Fitting a nanobody to a Dyella response regulator

How can a binder grip a surface where small hydrophobic groups lie among charged side chains and exposed backbone? This site on a response regulator from Dyella, formed mostly by helices and their adjoining loops, poses that problem: burying carbon is favorable, but polar groups stripped of water need new partners. Every structure and binding outcome here is computed, and none comes from measurement.

Target sequence: MKTVLLVDDNRDVLEVTAFMLEDAGYEVVAAHSSEQALQVASVRPDIGVVVTDLNLKQGMSGIEMGKAMHDEGLKCPMIVMSGDCEPPWEELQSWMRYLPKPFDRKTLLAAITEHA

Starting nanobody: DVQLVESGGGLVQAGGSLRLSCAASGFTFSRFPMYWGRQAPGKGREWVSGIIPLGDLIAYASSVKGRFTISRDNAKNTLYLQMNNLKPEDTALYYCAKNSSDDGKTGFTMENLYWGQGTQVTVSS

Computed backbone of the complex, before any changes:
Amino acid sequence: MKTVLLVDDNRDVLEVTAFMLEDAGYEVVAAHSSEQALQVASVRPDIGVVVTDLNLKQGMSGIEMGKAMHDEGLKCPMIVMSGDCEPPWEELQSWMRYLPKPFDRKTLLAAITEHA
Amino acid sequence: DVQLVESGGGLVQAGGSLRLSCAASGFTFSRFPMYWGRQAPGKGREWVSGIIPLGDLIAYASSVKGRFTISRDNAKNTLYLQMNNLKPEDTALYYCAKNSSDDGKTGFTMENLYWGQGTQVTVSS
Repeated sequence: MKTVLLVDDNRDVLEVTAFMLEDAGYEVVAAHSSEQALQVASVRPDIGVVVTDLNLKQGMSGIEMGKAMHDEGLKCPMIVMSGDCEPPWEELQSWMRYLPKPFDRKTLLAAITEHA
Repeated sequence: DVQLVESGGGLVQAGGSLRLSCAASGFTFSRFPMYWGRQAPGKGREWVSGIIPLGDLIAYASSVKGRFTISRDNAKNTLYLQMNNLKPEDTALYYCAKNSSDDGKTGFTMENLYWGQGTQVTVSS
């Protein structure tokens, strides 16, 4: 597992999170919307884990996007990030793990390692 | 029947160039994302590059970025890989692939791709 698809509509969060992952030795492919993420997934069959924000401003939520990817054959682990007070436990699928914001590098990397 | 036929491989000196072609038939080529992969001696198959049906989103493995160019001609049902500045580590059997679905919307992972037979590229130092 070396390639992470990182999805967040906030470009600053994308940069910081990508840096953490790249510093740990992952190849990161970034997308700023659910539409872009689905397009990227269609050209990057080497993606081994998806890390996505739950609240994407345009299109599908991170969970809806992950379900669409899974239905299209991308059967990899997913980490869903959110700052919402209540985790959406009833929406999470078996291949998804919730990661509350804010998180540090150690917590993010542990989530990927344990979930993958 | 789906058929992917790669050609254009051969022996080339380091620093040289080759252009691979993949002739596709048995499906509506213009509706499918297309891929190049390769398998070096003693290694597993790895993804090299991908391109969506319209051709306006392209991705490359970091090892080939800046040296390889994927393209497609939907009118000719042909996928191309221009390989420049070739290195001995690029020596591999190169495969064309499509996702395994009937509509181009599933099969996003390596194990879900339909692969051609491959064309050998050998780069001498």

At the start, the binder's CDR1, CDR2 and framework Trp47 meet the target between Gln39 and Asp46, while CDR3 reaches target Ser42, Pro45, Glu72 and Leu74. Mutations are always in the binder. Each mutant is made from and compared with the reference, the best design so far, which is initially the starting nanobody.

Lys105 in CDR3 only grazes target Glu72. What does K105Y do?

Result: Predicted binding is weaker. The mutant has no reliable pose, and so slight an original contact does not explain the loss.

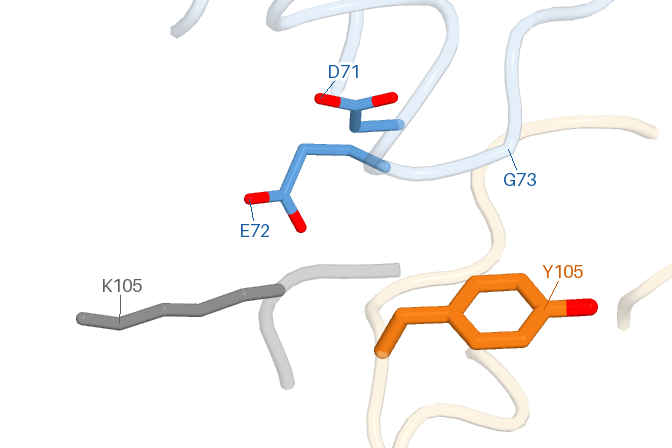
K105Y is laid onto the reference pose, with the old side chain gray, the new one orange, and target Asp71, Glu72 and Gly73 blue. Dashes in these pictures mark polar contacts in a single prediction; some don't hold up in repeat predictions, and the text doesn't count them.

Gly50 and Ile51 in CDR2 both brush target Val43. How does G50S with I51F fare?

Result: The pair weakens predicted binding and leaves the pose uncertain. Added bulk may crowd the interface or disturb the nanobody itself, but either mutation could be responsible.

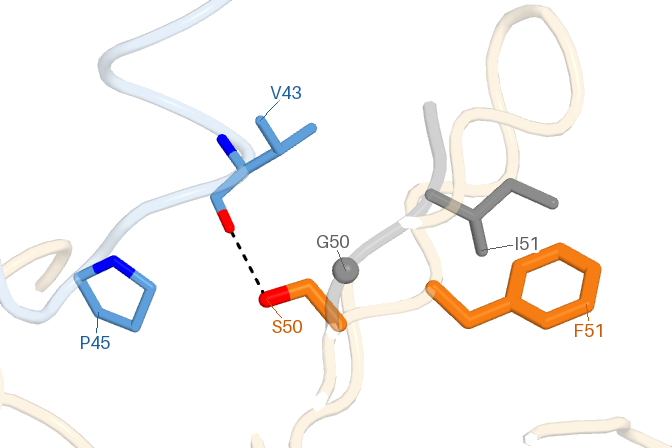
G50S and I51F are shown with target Val43 and Pro45.

In CDR3, Thr106 rests on target Glu72, while Met110 lies against target Pro45 and shares a backbone hydrogen bond with it. What follows from T106Y with M110R?

Result: Binding is predicted to be weaker, and no dependable pose emerges. Arginine may pay for placing a charge against the nonpolar proline ring, though the larger tyrosine could also matter.

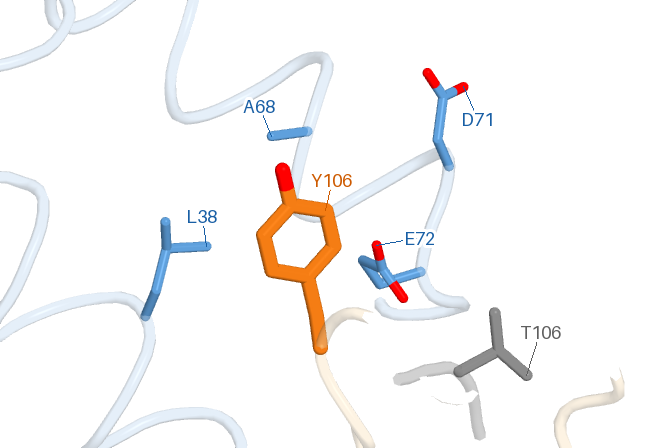
T106Y is overlaid on the reference pose with target Leu38, Ala68, Asp71 and Glu72.

Can M110F alone substitute an aromatic ring for the methionine on target Pro45?

Result: Predicted binding weakens, and the binder cannot be placed with confidence. Hydrophobicity alone seems insufficient, perhaps because flexible methionine fits where a rigid ring cannot.

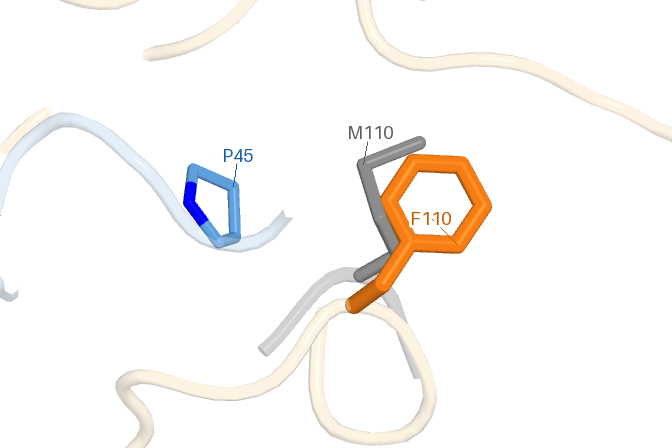
M110F is shown with target Pro45.

Tyr35 in CDR1 hydrogen-bonds to the backbone of target Ser42 and contacts Val43 and Pro45, while CDR3 Asn112 skims target Gly73. What happens with Y35F and N112D?

Result: This mutant has weaker predicted binding and no settled pose. Losing the hydroxyl or adding negative charge near an acidic part of the target could each be costly.

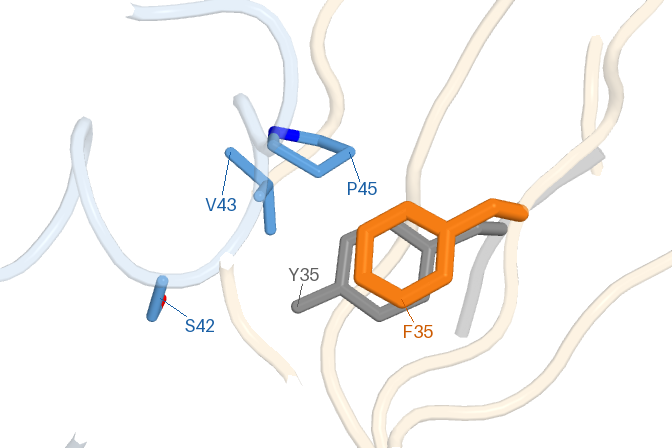
Y35F is shown with target Ser42, Val43 and Pro45.

In CDR3, Thr106 meets target Glu72, and Phe108 lies against target Ser42, Glu72 and Leu74. How does T106N with F108H compare?

Result: Predicted binding is about unchanged, so the reference stays. Asn106 only brushes target Asp71, Glu72 and Gly73. His108 keeps Glu72 and Leu74, loses Ser42 and forms a backbone hydrogen bond with target Gly73, so gains and losses may cancel.

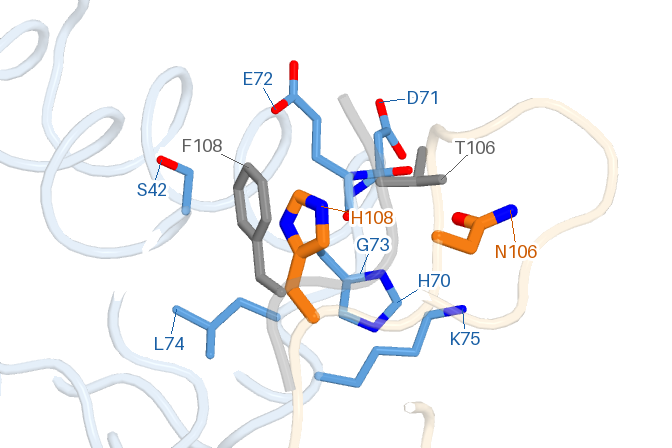
T106N and F108H are shown with target Ser42 and the stretch from His70 to Lys75.

What does Y35F do alone, removing only the hydroxyl that bonds to target Ser42?

Result: Weaker binding is predicted, without a trustworthy pose. Since the ring remains, the hydrogen bond probably helps anchor the binder.

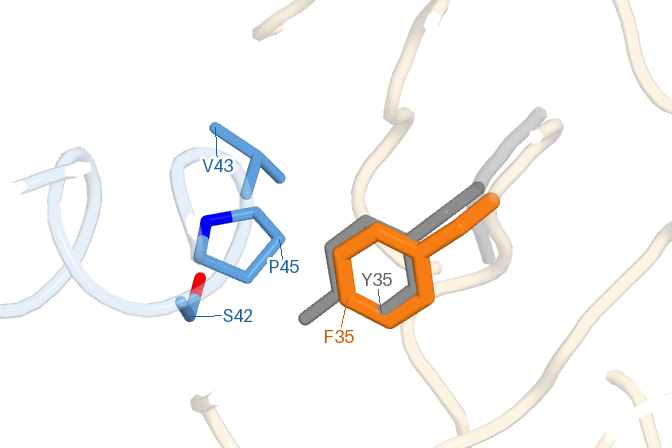
Y35F appears beside target Ser42, Val43 and Pro45.

Thr109 in CDR3 leans on target Leu74. What happens when T109G removes its side chain?

Result: Predicted binding is stronger, and this becomes the reference. Gly109 only skims target Pro45, Gly73 and Leu74, but binder Phe108 gains contact with target Leu38 and Met69 and a backbone hydrogen bond with Glu72. Glycine's small size and flexibility probably let its neighbor settle deeper.

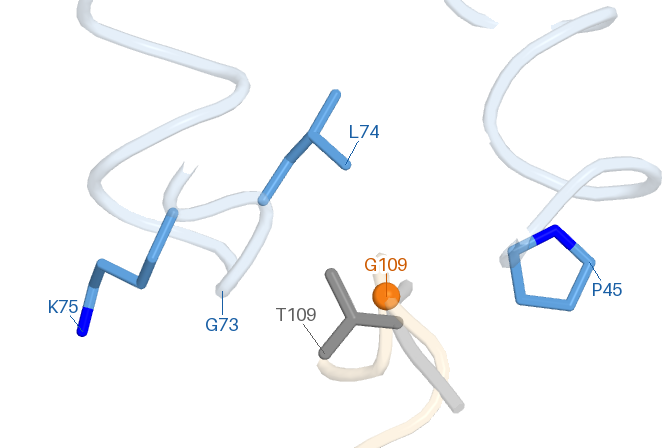
T109G is shown with target Pro45, Gly73, Leu74 and Lys75.

Binder Thr106 now hydrogen-bonds through its backbone to target Glu72, and Phe108 contacts target Leu38, Ala41, Ser42, Met69, Glu72 and Leu74. What do T106P and F108L do together?

Result: They strengthen predicted binding and are both carried forward. Pro106 rests against Glu72, while Leu108 keeps the backbone bond and all of phenylalanine's partners except Leu38. Proline may stiffen the loop and leucine may suit this largely nonpolar patch, but their contributions cannot be separated.

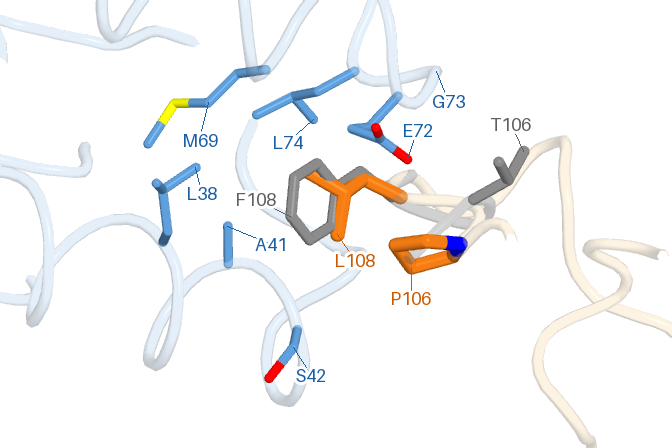
T106P and F108L are shown with target residues including Ala41, Ser42, Met69, Glu72 and Leu74.

Binder Lys105 now has no consistent target contact, while Met110 touches target Pro45 and Asp46 and retains its backbone bond. How does K105Y with M110N fare?

Result: The prediction is weaker binding. Tyr105 finds no steady partner, Asn110 keeps its Pro45 interactions but loses Asp46, and binder Pro106 leaves target Glu72. Short, polar asparagine may cover this loop poorly, although K105Y was also unfavorable alone.

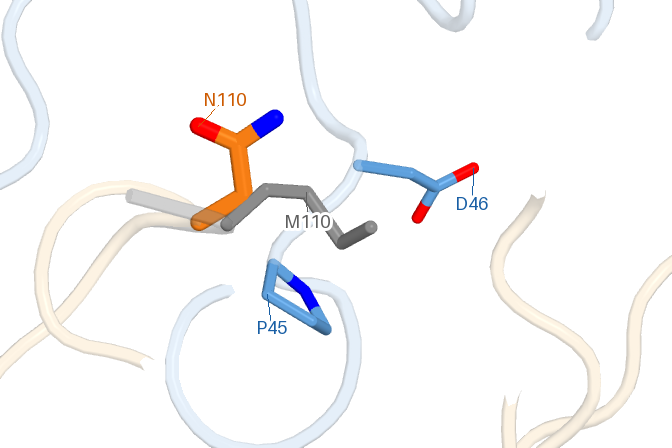
M110N is shown with target Pro45 and Asp46.

Binder Tyr35 still bonds to target Ser42, and Gly109 lightly touches target Pro45 and Leu74. What comes of Y35M with G109K?

Result: Modelled binding is weaker. Met35 keeps target Val43 and Pro45 but lacks the hydrogen bond. Lys109 contacts target Leu74 and bonds to the backbone of target Ile47, and binder Pro33, Trp47 and Asn99 gain contacts at target Ser42 or Val43. However, binder Leu57 and Ala59 lose Val43, and Met110 loses its backbone bond. The interface seems to shift, giving up more than it gains.

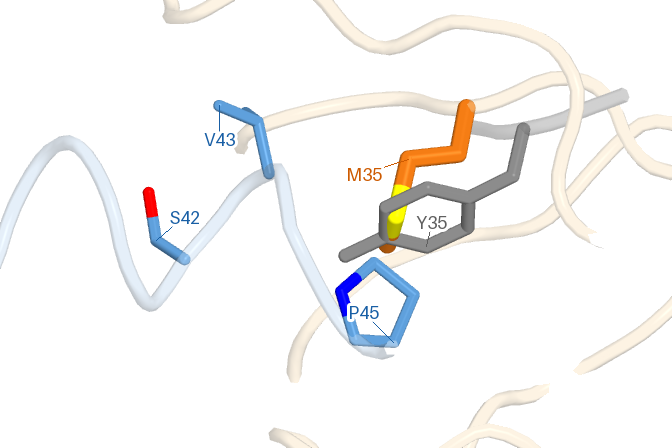
Y35M is shown with target Ser42, Val43 and Pro45.

Leu57 in CDR2 covers target Gln39 and Val43, while binder Leu108 sits among target Ala41, Ser42, Met69, Glu72 and Leu74. What is the effect of L57Q with L108I?

Result: Predicted binding is much weaker, with no reliable pose. Glutamine may be a poor cover for valine, and isoleucine's branch near the backbone may hinder seating. Either or both could account for the loss.

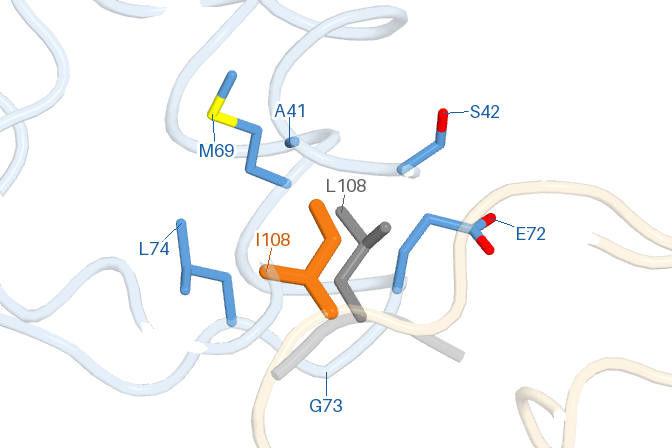
L108I is shown with target Ala41, Ser42, Met69, Glu72, Gly73 and Leu74.

Pro33 in CDR1 just reaches target Ser42. What does P33Y do?

Result: It weakens predicted binding. Tyr33 makes fuller contact with target Ser42 and Val43, but binder Pro106 loses target Glu72, suggesting that the ring fits at some cost to CDR3.

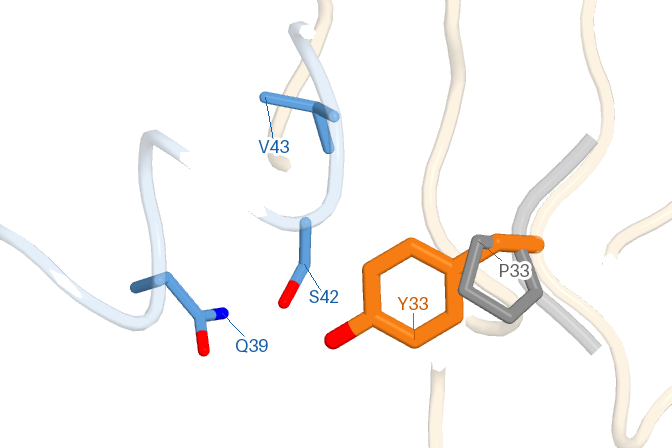
P33Y is shown with target Gln39, Ser42 and Val43.

Gly107 in CDR3 grazes target Glu72. What if G107L accompanies P33Y, the same mutation beside target Ser42?

Result: Stronger binding is predicted, and the reference takes both. Tyr33 contacts Ser42, Leu107 only brushes Glu72, and binder Pro106 moves from Glu72 to Ser42. Comparison with P33Y alone shows that G107L helps when Tyr33 is present. Its contact is slight, so it may act by reshaping the loop.

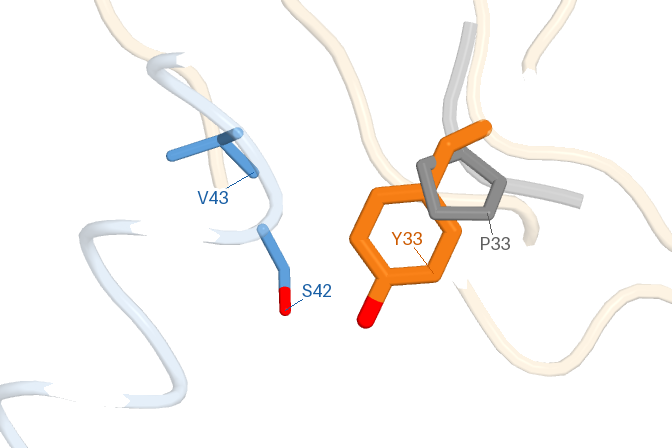
P33Y is shown with target Ser42 and Val43.

Ile52 in CDR2 skims target Val43, and Asn112 in CDR3 lightly touches target Glu72 and Gly73. How does I52S with N112K compare?

Result: Predicted binding strengthens, making this the reference. Ser52 remains marginal at Val43, while Lys112 settles against Gly73. Lysine's reach and positive charge may suit the region around Glu72, though neither mutation is tested alone.

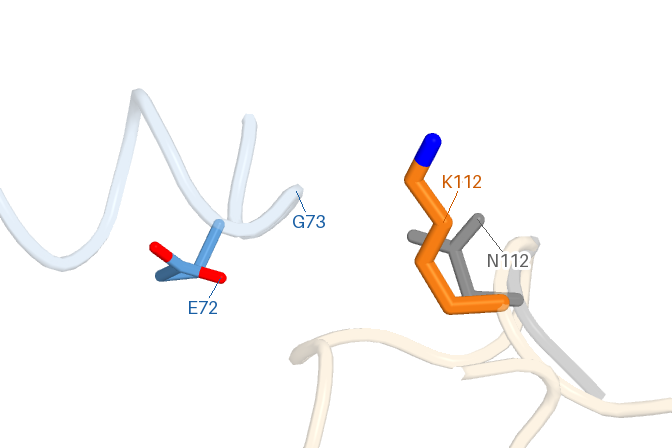
N112K is shown with target Glu72 and Gly73.

Binder Tyr33 now covers target Ser42 and Val43, and Leu107 rests on target Glu72. What happens if Y33P and L107G restore the starting residues?

Result: Binding is predicted to be far weaker. Pro33 hardly reaches Ser42, and Gly107 hardly reaches Glu72. Binder Tyr35 gains packing against Ser42, but binder Ala59 loses Val43, and framework Tyr60 and Ser62 lose hydrogen bonds to target Arg44 and Glu27, respectively. The larger pair may support an orientation that also engages the framework.

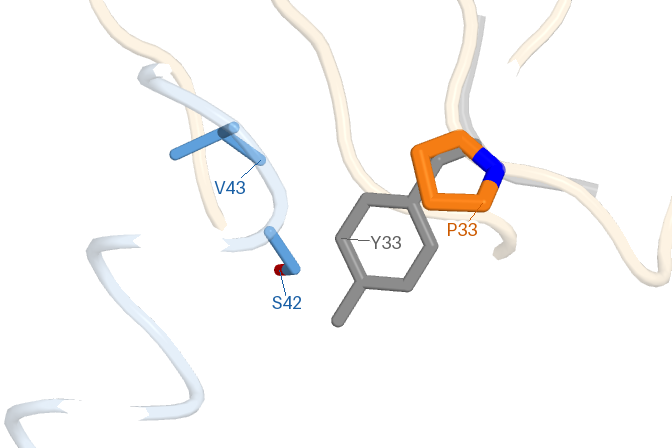
Y33P is shown with target Ser42 and Val43.

What does L107N do alone, replacing the leucine against target Glu72 with a polar amide?

Result: Predicted binding becomes much weaker. Asn107 only grazes Glu72, and binder Lys112 loses target Gly73. Leucine may fit against the carbon portion of the glutamate and steady the loop in a way that asparagine cannot.

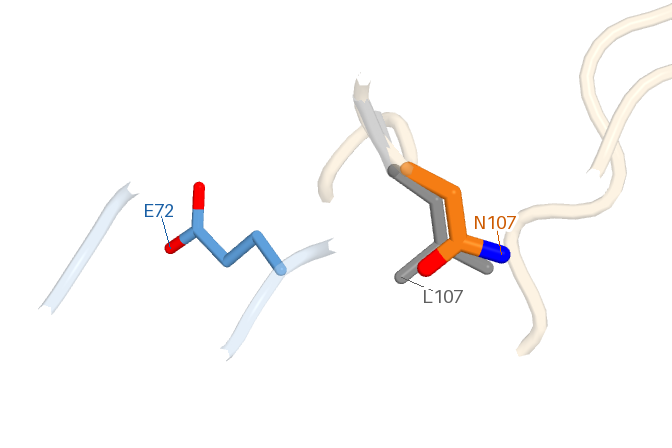
L107N is shown with target Glu72.

Binder Tyr35 bonds to target Ser42 and contacts Val43 and Pro45, while binder Leu107 meets target Glu72. How does Y35N with L107K fare?

Result: This pair gives weaker predicted binding. Lys107 keeps the Glu72 contact and adds a salt bridge, but Asn35 loses the hydrogen bond and scarcely reaches Val43 and Pro45. Binder Leu57 loses target Gln39 and Val43, and Pro106 loses Ser42. Removing Tyr35 plausibly outweighs the salt bridge, although lysine's own effect is unresolved.

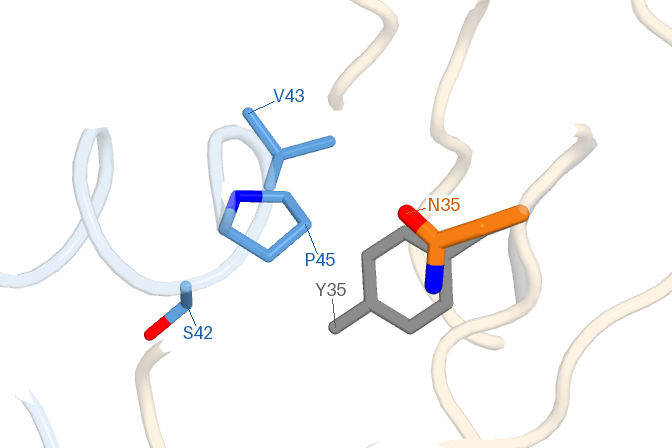
Y35N is shown with target Ser42, Val43 and Pro45.

The best design overall carries P33Y, I52S, T106P, G107L, F108L, T109G and N112K. Its interface is modelled with confidence, and its predicted binding is much stronger than that of the start.

Final nanobody: DVQLVESGGGLVQAGGSLRLSCAASGFTFSRFYMYWGRQAPGKGREWVSGISPLGDLIAYASSVKGRFTISRDNAKNTLYLQMNNLKPEDTALYYCAKNSSDDGKPLLGMEKLYWGQGTQVTVSS

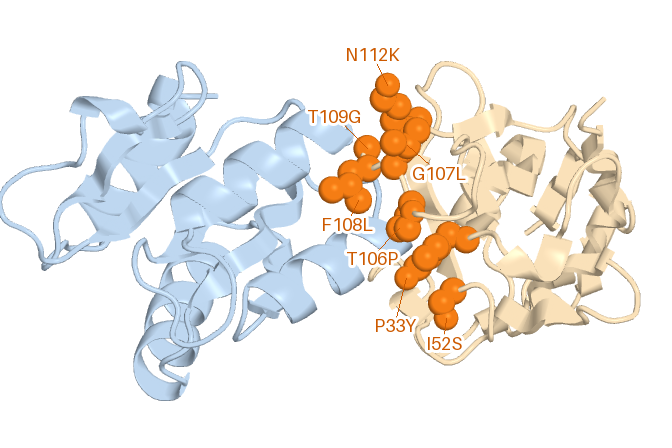
The final complex shows the target in pale blue and the binder in pale orange, with side chains that differ from the start as orange spheres.

The predictions favor a binder that covers this target's nonpolar patches while pairing with its exposed backbone. Binder Tyr35 does both, with its ring on target Val43 and Pro45 and its hydroxyl on the Ser42 backbone. Flexible Met110 holds target Pro45, supported by binder Trp47 and Leu113, while Leu57 and Ala59 cover target Val43.

In CDR3, the favored arrangement puts Leu108 against target Ala41, Met69 and Leu74, with glycine at 109 apparently giving it room. Leucine is favored at 107 alongside Tyr33. Pro106 with Leu108, and Ser52 with Lys112, are supported only as pairs.

The predictions argue against removing the Tyr35 hydroxyl, placing tyrosine at 105, phenylalanine at 110 or asparagine at 107, adding Tyr33 while 107 is still glycine, and combining L57Q with L108I. They favor a new contact chiefly when the rest of the interface stays seated.